A binder for this site on the Kelch repeat protein of Trichostrongylus colubriformis faced a mixed chemical problem. Hydrophobic side chains on strands and loops lay among charged groups and exposed backbone, so covering the nonpolar surface risked taking water away from polar atoms that would then need new partners.

The target sequence, possibly a single domain of the protein, was: MRFDDSNTSFHMKMDSILPYDVEGQCCALHNGYIYIIGGYDGISVTDTIVRYSISDKSSEVLPTRLSTARENHVCEVIFDRYVVVMAGWDGRQALDSVEIFKIIEESPYLIPTGIELSLCQSRNRPASVSIDL

The starting binder was a nanobody with the sequence: QVQLVESGGGLVQAGGSLRLSCAASGFTFRLFGMHWYRQAPGKEREWVAAINARGRRTHYADSVKGRFTISRDNAKNTVYLQMNSLKPEDTAVYYCNVIVISRSGILTDYWGQGTQVTVSS

A model of the two together, with the target as the first chain:
């Protein structure tokens, strides 16, 4: 495996594993797959999600897309089951939205939960997640 | 407490249609996406369709695209699955599902008891 402990190693490998050039994407690792989410493709901010198999060294553009195209966002796997995607830039403004997907074992691999959340901003602290229930 | 109650299942001949309903209570329905799953005898439960909170985005498993339509009525707290061109392989118990997030950030799946759909050849 060619991955190291730094995010820089992921960026160096992205050029060779994606079907297109992209910057500002976020990556989430789950069970041997890397989900490469959003970013800027040199033309526009994208809503595309790519699923990369580490073992097969192959990628697939998922049918599932972000509700909002975004770059410079953050994503994370929580509860070993969900991908959370938050914040970033949509090409016009900074985003405070959060999208949550459930990971499943068969296509489309990510299912939008339909949960809609907004980040809470602190004047003197990093942004936090707020939940509108 | 969250409750999901499916209805509308039954016996139908291949090529026929059914409309399933799922009445929801115990949570703010308009804020959450809704899902349908199904489980055929001897098989694992599989995802079928999803609809976002506002009802504007829908998603389908490949096996049902073009035949099934998910919809919702937020005034009635109800999600629907219109099933057309039914095939024997669509025979299953169909489950309504919602994923709710708590104030503490915990995500929980809630399931109905299911409704049986049987498609005869």
């Amino acid at each position: 495996m060619r991955f190291d402990d730094s995010n820089t190693s992921f960026h160096m490998k992205m050029d060779s594993i994606l079907p297109y050039d992209v910057e500002g994407q976020c990556c989430a690792l789950h069970n041997g797959y890397i989900y490469i989410i959003g970013g800027y493709d040199g033309i526009s901010v994208t809503d595309t999600i790519v699923r990369y198999s580490i073992s097969d060294k192959s990628s697939e553009v998922l049918p599932t897309r972000l509700s909002t195209a975004r770059e410079n966002h953050v994503c994370e796997v929580i509860f070993d089951r969900y991908v959370v995607v938050m914040a970033g830039w949509d090409g016009r403004q900074a985003l405070d939205s959060v999208e949550i997907f459930k990971i499943i074992e068969e296509s489309p691999y990510l299912i939008p939960t339909g949960i809609e959340l907004s980040l809470c901003q602190s004047r003197n602290r990093p942004a936090s997640v707020s939940i509108d229930l | 407490q969250v409750q999901l109650v499916e209805s509308g299942g039954g016996l139908v001949q291949a090529g026929g249609s059914l409309r399933l309903s799922c009445a929801a209570s115990g949570f703010t329905f308009r804020l959450f996406g809704m899902h349908w799953y199904r489980q055929a005898p001897g098989k694992e439960r599989e995802w079928v369709a999803a609809i976002n909170a506002r009802g504007r985005r829908t998603h389908y498993a490949d096996s049902v695209k073009g035949r099934f339509t998910i919809s919702r009525d937020n005034a009635k707290n109800t999600v629907y699955l219109q099933m057309n061109s039914l095939k024997p392989e669509d025979t299953a118990v169909y489950y309504c599902n919602v994923i709710v997030i708590s104030r503490s950030g915990i995500l929980t799946d809630y399931w109905g008891q299911g409704t049986q759909v049987t498609v005869s050849s």

All structures and effects on binding were computed with a model, and none was measured. Residues were numbered sequentially along each chain, without an antibody numbering scheme.

In the starting model, the binder's CDR1 met target Gly114 and Ile115, its CDR2 reached target Ser67 and Pro112, and its framework Trp47 rested against target Pro108 and Ile111. CDR3 covered a hydrophobic patch that included target Phe79, Tyr82 and Ile100.

Trial 1 combined F32Y, R57D, I101V and D109S, and scored far below the starting design. Binder Phe32 and Ile101 had both lain against target Ile115, while Arg57 had hydrogen-bonded to the backbone of target Ser67 and Asp109 had formed a salt bridge with target Lys102. The variant could not be placed reliably. Removing the charge pair was one plausible cause, but no swap was isolated.

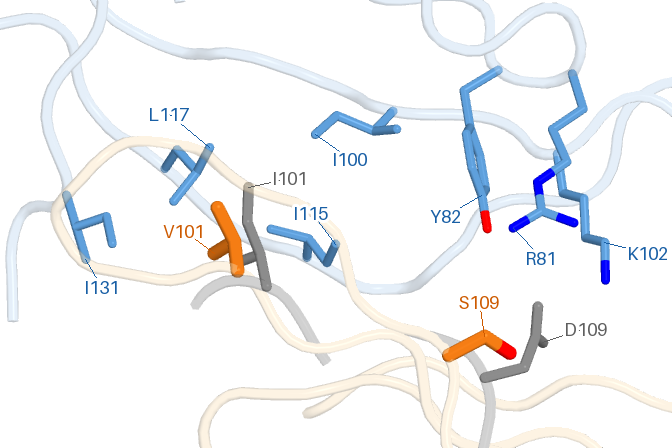
The I101V and D109S swaps near target Tyr82, Lys102 and Ile115, with old side chains in gray, new ones in orange and target residues in blue. Throughout, dashed lines are the polar contacts of just the one model drawn; the description keeps to bonds found in a majority of the models.

In trial 2, the single CDR3 swap I101E was predicted to be strongly deleterious. The isoleucine had nestled against target Ile115 and Leu133, whereas the glutamate variant had no dependable binding geometry. A carboxylate among these aliphatic side chains would probably shed water without finding a compensating partner.

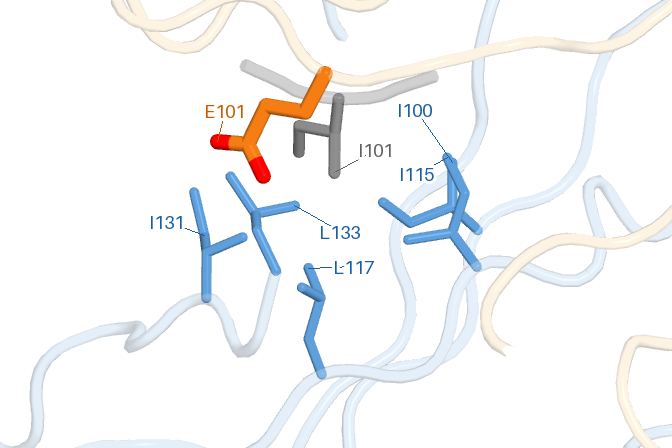
I101E, superimposed on the earlier pose, beside target Ile115, Leu117 and Leu133.

With L31F, G33N, R54Q and I99R in trial 3, predicted affinity fell sharply. Binder Leu31 and Arg54 had only grazed the target, but Gly33 had made a backbone hydrogen bond with target Gly114, and Ile99 had sat against target Tyr82, Lys102 and Thr113. No convincing pose emerged. Asparagine may have obstructed the close backbone approach, and arginine would have brought positive charge near the target lysine.

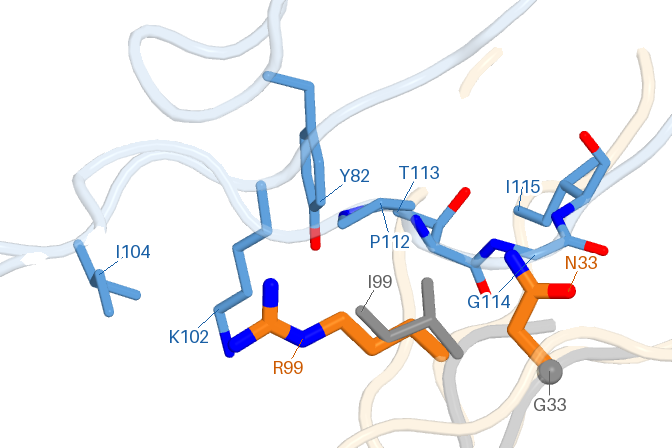
I99R and G33N, overlaid on the earlier pose, with target Tyr82, Lys102, Thr113 and Gly114.

Trial 4 paired G33L with I99N, and the predicted effect was strongly negative. The binder's placement was again uncertain. Leucine added bulk where glycine had approached target Gly114, while asparagine put a polar amide where isoleucine had covered target Tyr82. Either change could have been responsible.

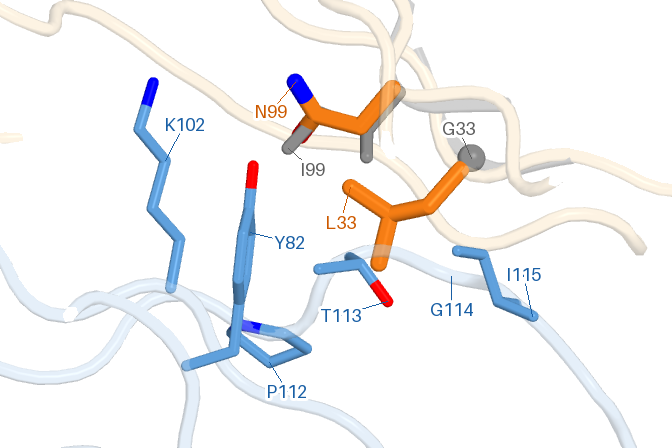
I99N and G33L in the earlier pose, near target Tyr82, Lys102 and Gly114.

Under H35I, A53T, S102F and D109I in trial 5, the modelled interface deteriorated severely. Binder His35, Ala53 and Ser102 had made only marginal contact, so the clearest loss was the salt bridge from Asp109 to target Lys102, which isoleucine could not form. Without a trustworthy model of the complex, harm from the other swaps could not be excluded.

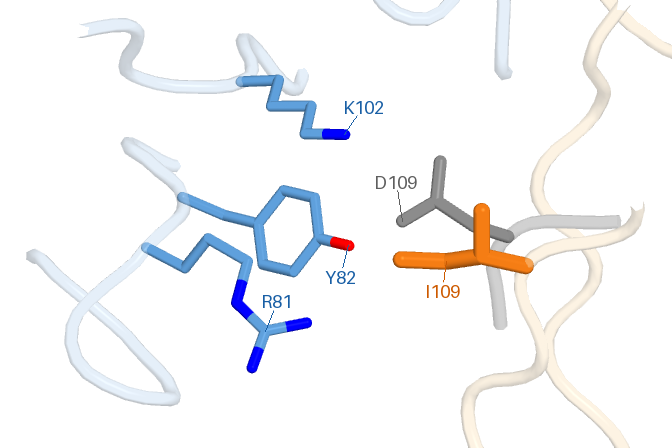
D109I, mapped onto the earlier pose, facing target Arg81, Tyr82 and Lys102.

Trial 6 introduced R57S, I101V, G105Y and L107D, a set predicted to be roughly neutral. The binder shifted, with Ser57 hydrogen-bonding to target Ser67 and Tyr105, like the glycine before it, only brushing target Phe79. Val101 kept the contacts with target Ile115 and Leu133 and added Tyr82, which binder Ile99 lost. Leu107 had covered target Phe79, Tyr82 and Ile100, whereas Asp107 formed a salt bridge with target Arg81. The backbone bond of binder Gly33 moved from target Gly114 to Thr113. Gains and losses appeared to cancel, and the starting design was retained.

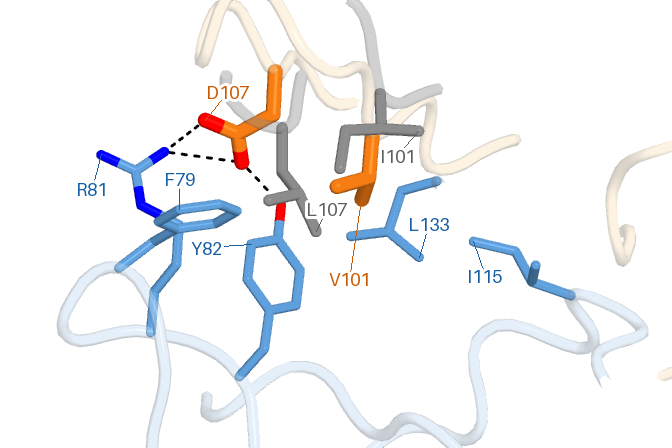
I101V and L107D, with the old binder laid onto the new pose, among target Phe79, Arg81, Tyr82 and Ile115.

The swaps of trial 7, F32W, G33R, S102I and L107D, scored far below the starting design. No reliable contacts could be assigned. Because Asp107 had been tolerated in trial 6, suspicion fell more on CDR1, where larger side chains may have disturbed the fit of Phe32 and Gly33 against target Ile115 and Gly114.

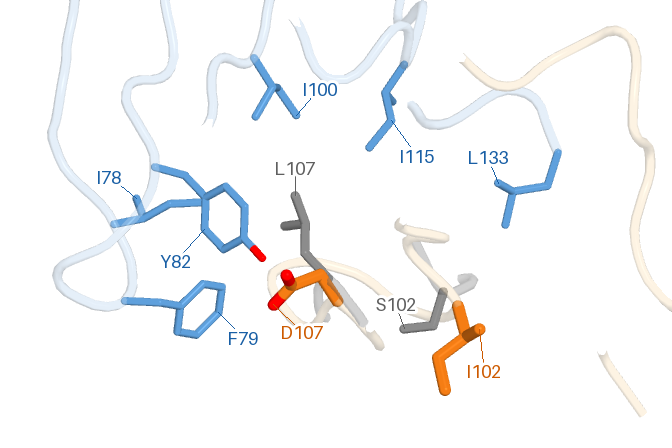
L107D and S102I, superimposed on the earlier pose, with target Phe79, Tyr82, Ile100 and Leu133.

For G33Q and L107Y in trial 8, predicted affinity fell steeply. The model found no settled arrangement. Glutamine may have crowded the backbone contact with target Gly114, or tyrosine may have fitted poorly where leucine had met target Phe79, Tyr82 and Ile100.

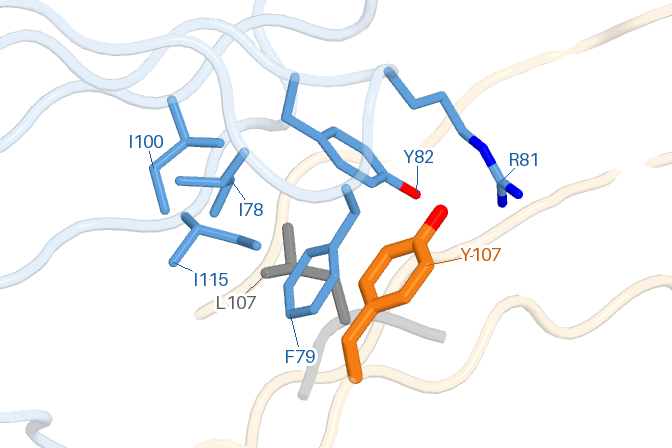
L107Y in the earlier pose, beside target Phe79, Tyr82 and Ile100.

Trial 9 made the CDR2 swaps N52S and G55S, and the modelled interface improved. Neither original residue had held a steady contact. Ser55 now hydrogen-bonded to target Glu116 through both backbone and side chain, the backbone of binder Arg54 joined in, and Ser52 lightly touched target Gly114 and Glu116. Hydroxyls and backbone amides are good donors to a carboxylate, which probably explained the gain. Both swaps were carried forward.

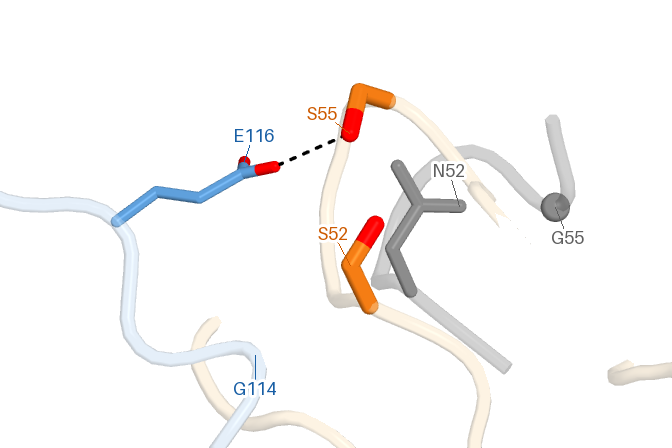
N52S and G55S next to target Gly114 and Glu116.

In trial 10, D109Y alone scored far below the new best design so far. In that design, binder Asp109 had formed salt bridges with target Arg81 and Lys102 and a hydrogen bond with target Tyr82. The tyrosine variant could not be positioned with confidence, suggesting that a bulky neutral ring was no substitute for an acid at this basic patch.

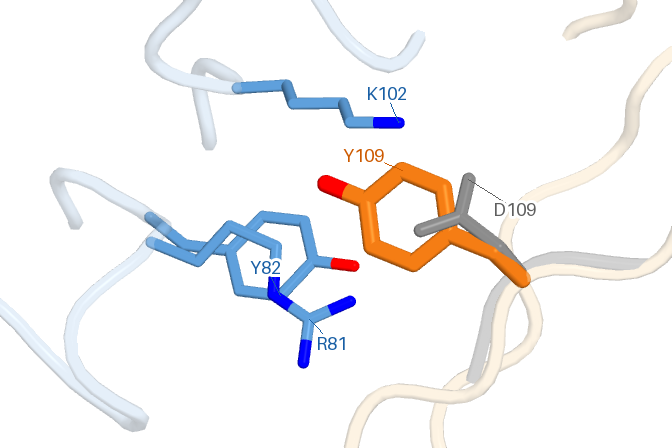
D109Y, overlaid on the earlier pose, with target Arg81, Tyr82 and Lys102.

Trial 11 brought together H35F, A50M, S55A and S102Q, with a strongly negative predicted effect. Binder His35 had hydrogen-bonded to the backbone of target Thr113, and the Ser55 hydroxyl to target Glu116. Neither replacement side chain could do the same, and methionine may have crowded target Pro112. The pose was too uncertain to distinguish these explanations.

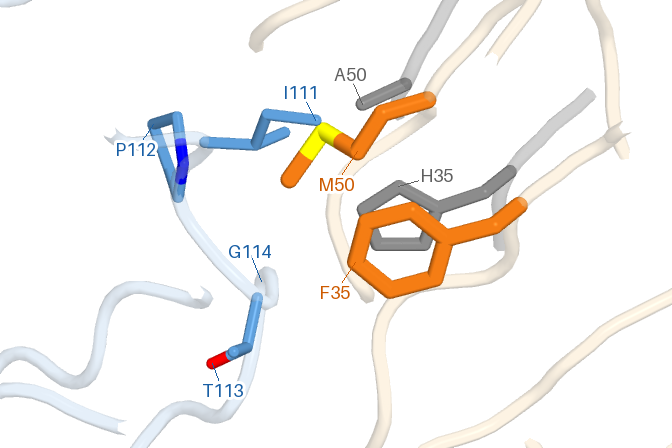
H35F and A50M alongside target Ile111, Pro112, Thr113 and Gly114.

D109E, the only swap in trial 12, was predicted to be beneficial. Glutamate preserved the salt bridges with target Arg81 and Lys102, although the hydrogen bond to target Tyr82 disappeared. Its extra methylene may have let the charges meet with less strain, but the contacts alone did not explain the gain. Glu109 joined the best design so far.

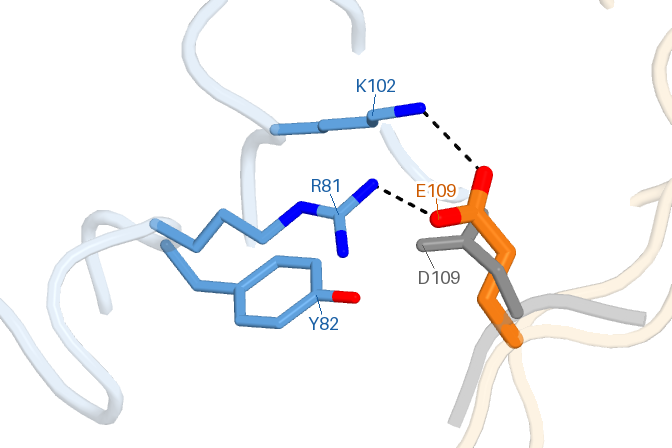
D109E facing target Arg81, Tyr82 and Lys102.

When R30S, S55G, R57N and I101L were made in trial 13, predicted affinity fell. Binder position 30 remained out of steady contact, and Leu101 met target Ile115 and Leu117 as isoleucine had. The likelier cost lay in CDR2, where positions 54 and 55 lost their hydrogen bonds to target Glu116 and position 57 let go of target Ser67. A new contact between binder Leu107 and target Ile78 evidently did not compensate.

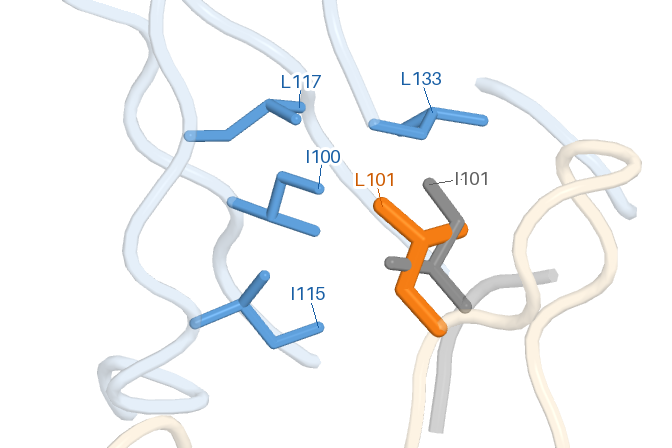
I101L among target Ile100, Ile115, Leu117 and Leu133.

Trial 14 coupled I101Y with S102V, and the modelled interface deteriorated markedly. Tyr101 lay against target Leu133 instead of Ile115 and Leu117, while Val102 lost the serine's faint contact with Leu133. The aromatic ring was perhaps too large for the space that isoleucine had occupied, although its effect was not tested separately.

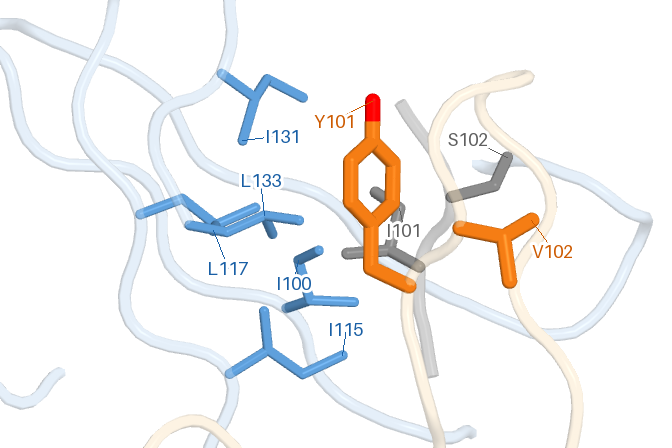
I101Y and S102V near target Ile115, Leu117 and Leu133.

In trial 15, H35F, R54H, R57N and I99Q were together predicted to be highly deleterious. Binder His35, Arg54 and Arg57 had hydrogen-bonded to target Thr113, Glu116 and Ser67, respectively, and no credible complex was obtained after the swaps. Loss of the histidine's polar ring, or of the nonpolar contact between Ile99 and target Tyr82, would have been consistent with earlier trials.

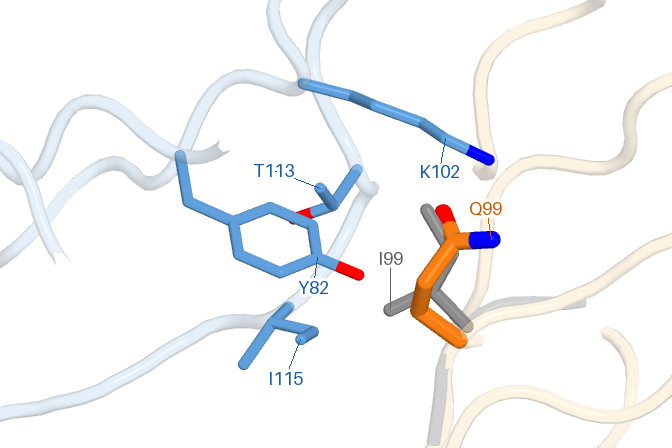
I99Q with target Tyr82, Lys102, Thr113 and Ile115.

Trial 16 applied L31D, A53S, I101L and R103S, and predicted affinity rose. Ser53 kept the alanine's backbone bond with target Gly114 and added a hydroxyl bond to the same residue's backbone, while binder Gly33 lost its own bond there. Leu101 preserved the packing against target Ile115 and Leu117, and binder positions 31 and 103 gave up glancing contacts. No individual swap could be credited, and all four were carried forward.

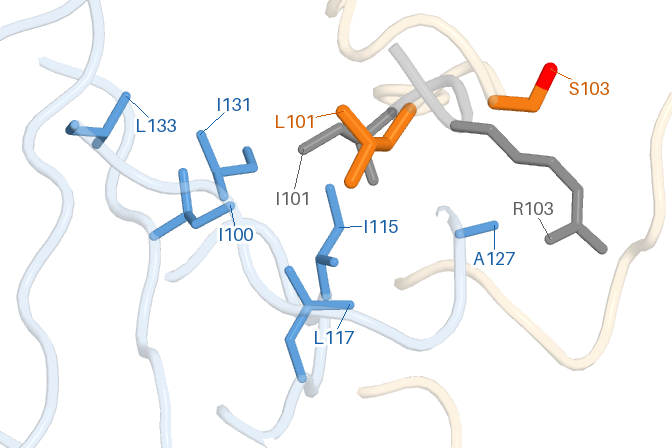
I101L and R103S near target Ile115, Leu117, Ile131 and Leu133.

The variant of trial 17, carrying G33Q, H35V, R54F and L107A, scored far below the best design so far. Its orientation on the target was unresolved. Valine could not reproduce the hydrogen bond from His35 to target Thr113, and alanine offered less surface than leucine to target Phe79 and Tyr82. Binder Gly33 had remained close to the target loop, so glutamine may also have lacked room.

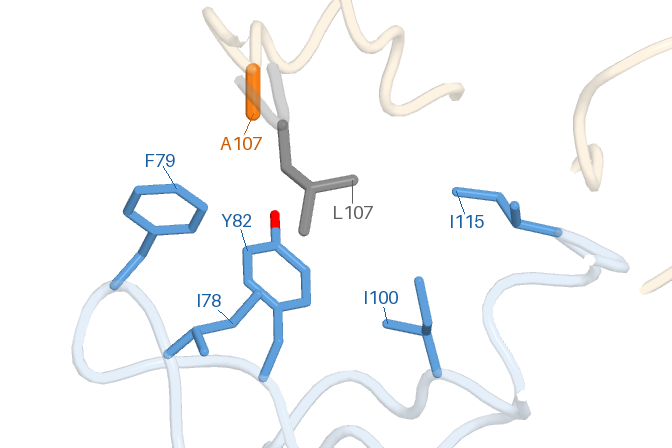
L107A, mapped onto the earlier pose, beside target Phe79, Tyr82 and Ile100.

Trial 18 made the reversion S53A, and predicted affinity was essentially unchanged. Ala53 lost the hydroxyl bond but kept the backbone bond with target Gly114 and leaned on target Glu116, while binder Gly33 regained its bond with Gly114. The serine therefore seemed unnecessary for the gain in trial 16. The reversion was not adopted.

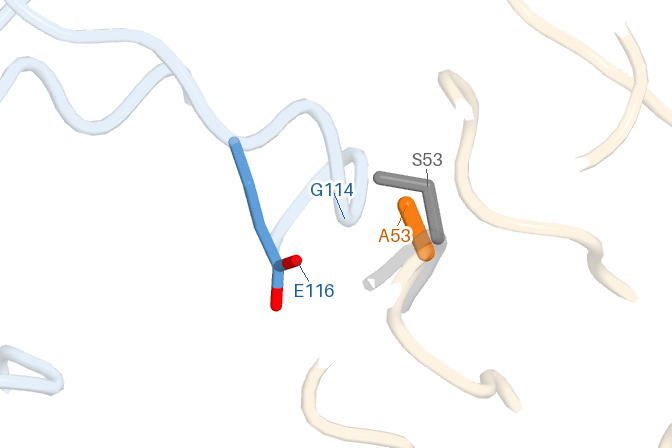
S53A next to target Gly114 and Glu116.

The overall best design was that of trial 16, containing L31D, N52S, A53S, G55S, I101L, R103S and D109E. It scored far above the start, although its predicted interface was only moderately confident.

Its sequence was: QVQLVESGGGLVQAGGSLRLSCAASGFTFRDFGMHWYRQAPGKEREWVAAISSRSRRTHYADSVKGRFTISRDNAKNTVYLQMNSLKPEDTAVYYCNVIVLSSSGILTEYWGQGTQVTVSS

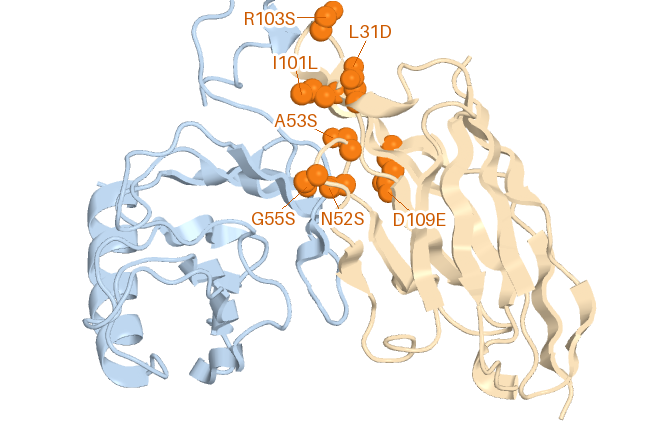
The whole final complex, with the target in pale blue, the binder in pale orange and side chains that differ from the start as orange spheres.

The predictions favored a binder with an aliphatic core flanked by polar anchors. One anchor was an acid at position 109, preferably glutamate, facing target Arg81 and Lys102. The other was CDR2, where serines at 52 and 55 and the loop backbone donated hydrogen bonds to target Glu116, and either serine or alanine served at 53. The core placed Ile99 and Leu107 against target Tyr82, and Phe32 and a medium-sized aliphatic residue at 101 against target Ile115. Binder His35 and Arg57 bonded to the target backbone at Thr113 and Ser67, while Trp47 and His59, never varied, covered target Pro108, Ile111 and Pro112.

Single swaps argued most directly against glutamate at binder position 101 and tyrosine at 109. Combined swaps also disfavored an aromatic ring at 101, other uncharged residues at 109, polar or charged residues at 99, nonpolar replacements for His35, and added bulk at Gly33. An acid at 107 was tolerated in a shifted pose where it met target Arg81, suggesting that a charge placed within this interface needed an opposite charge within reach.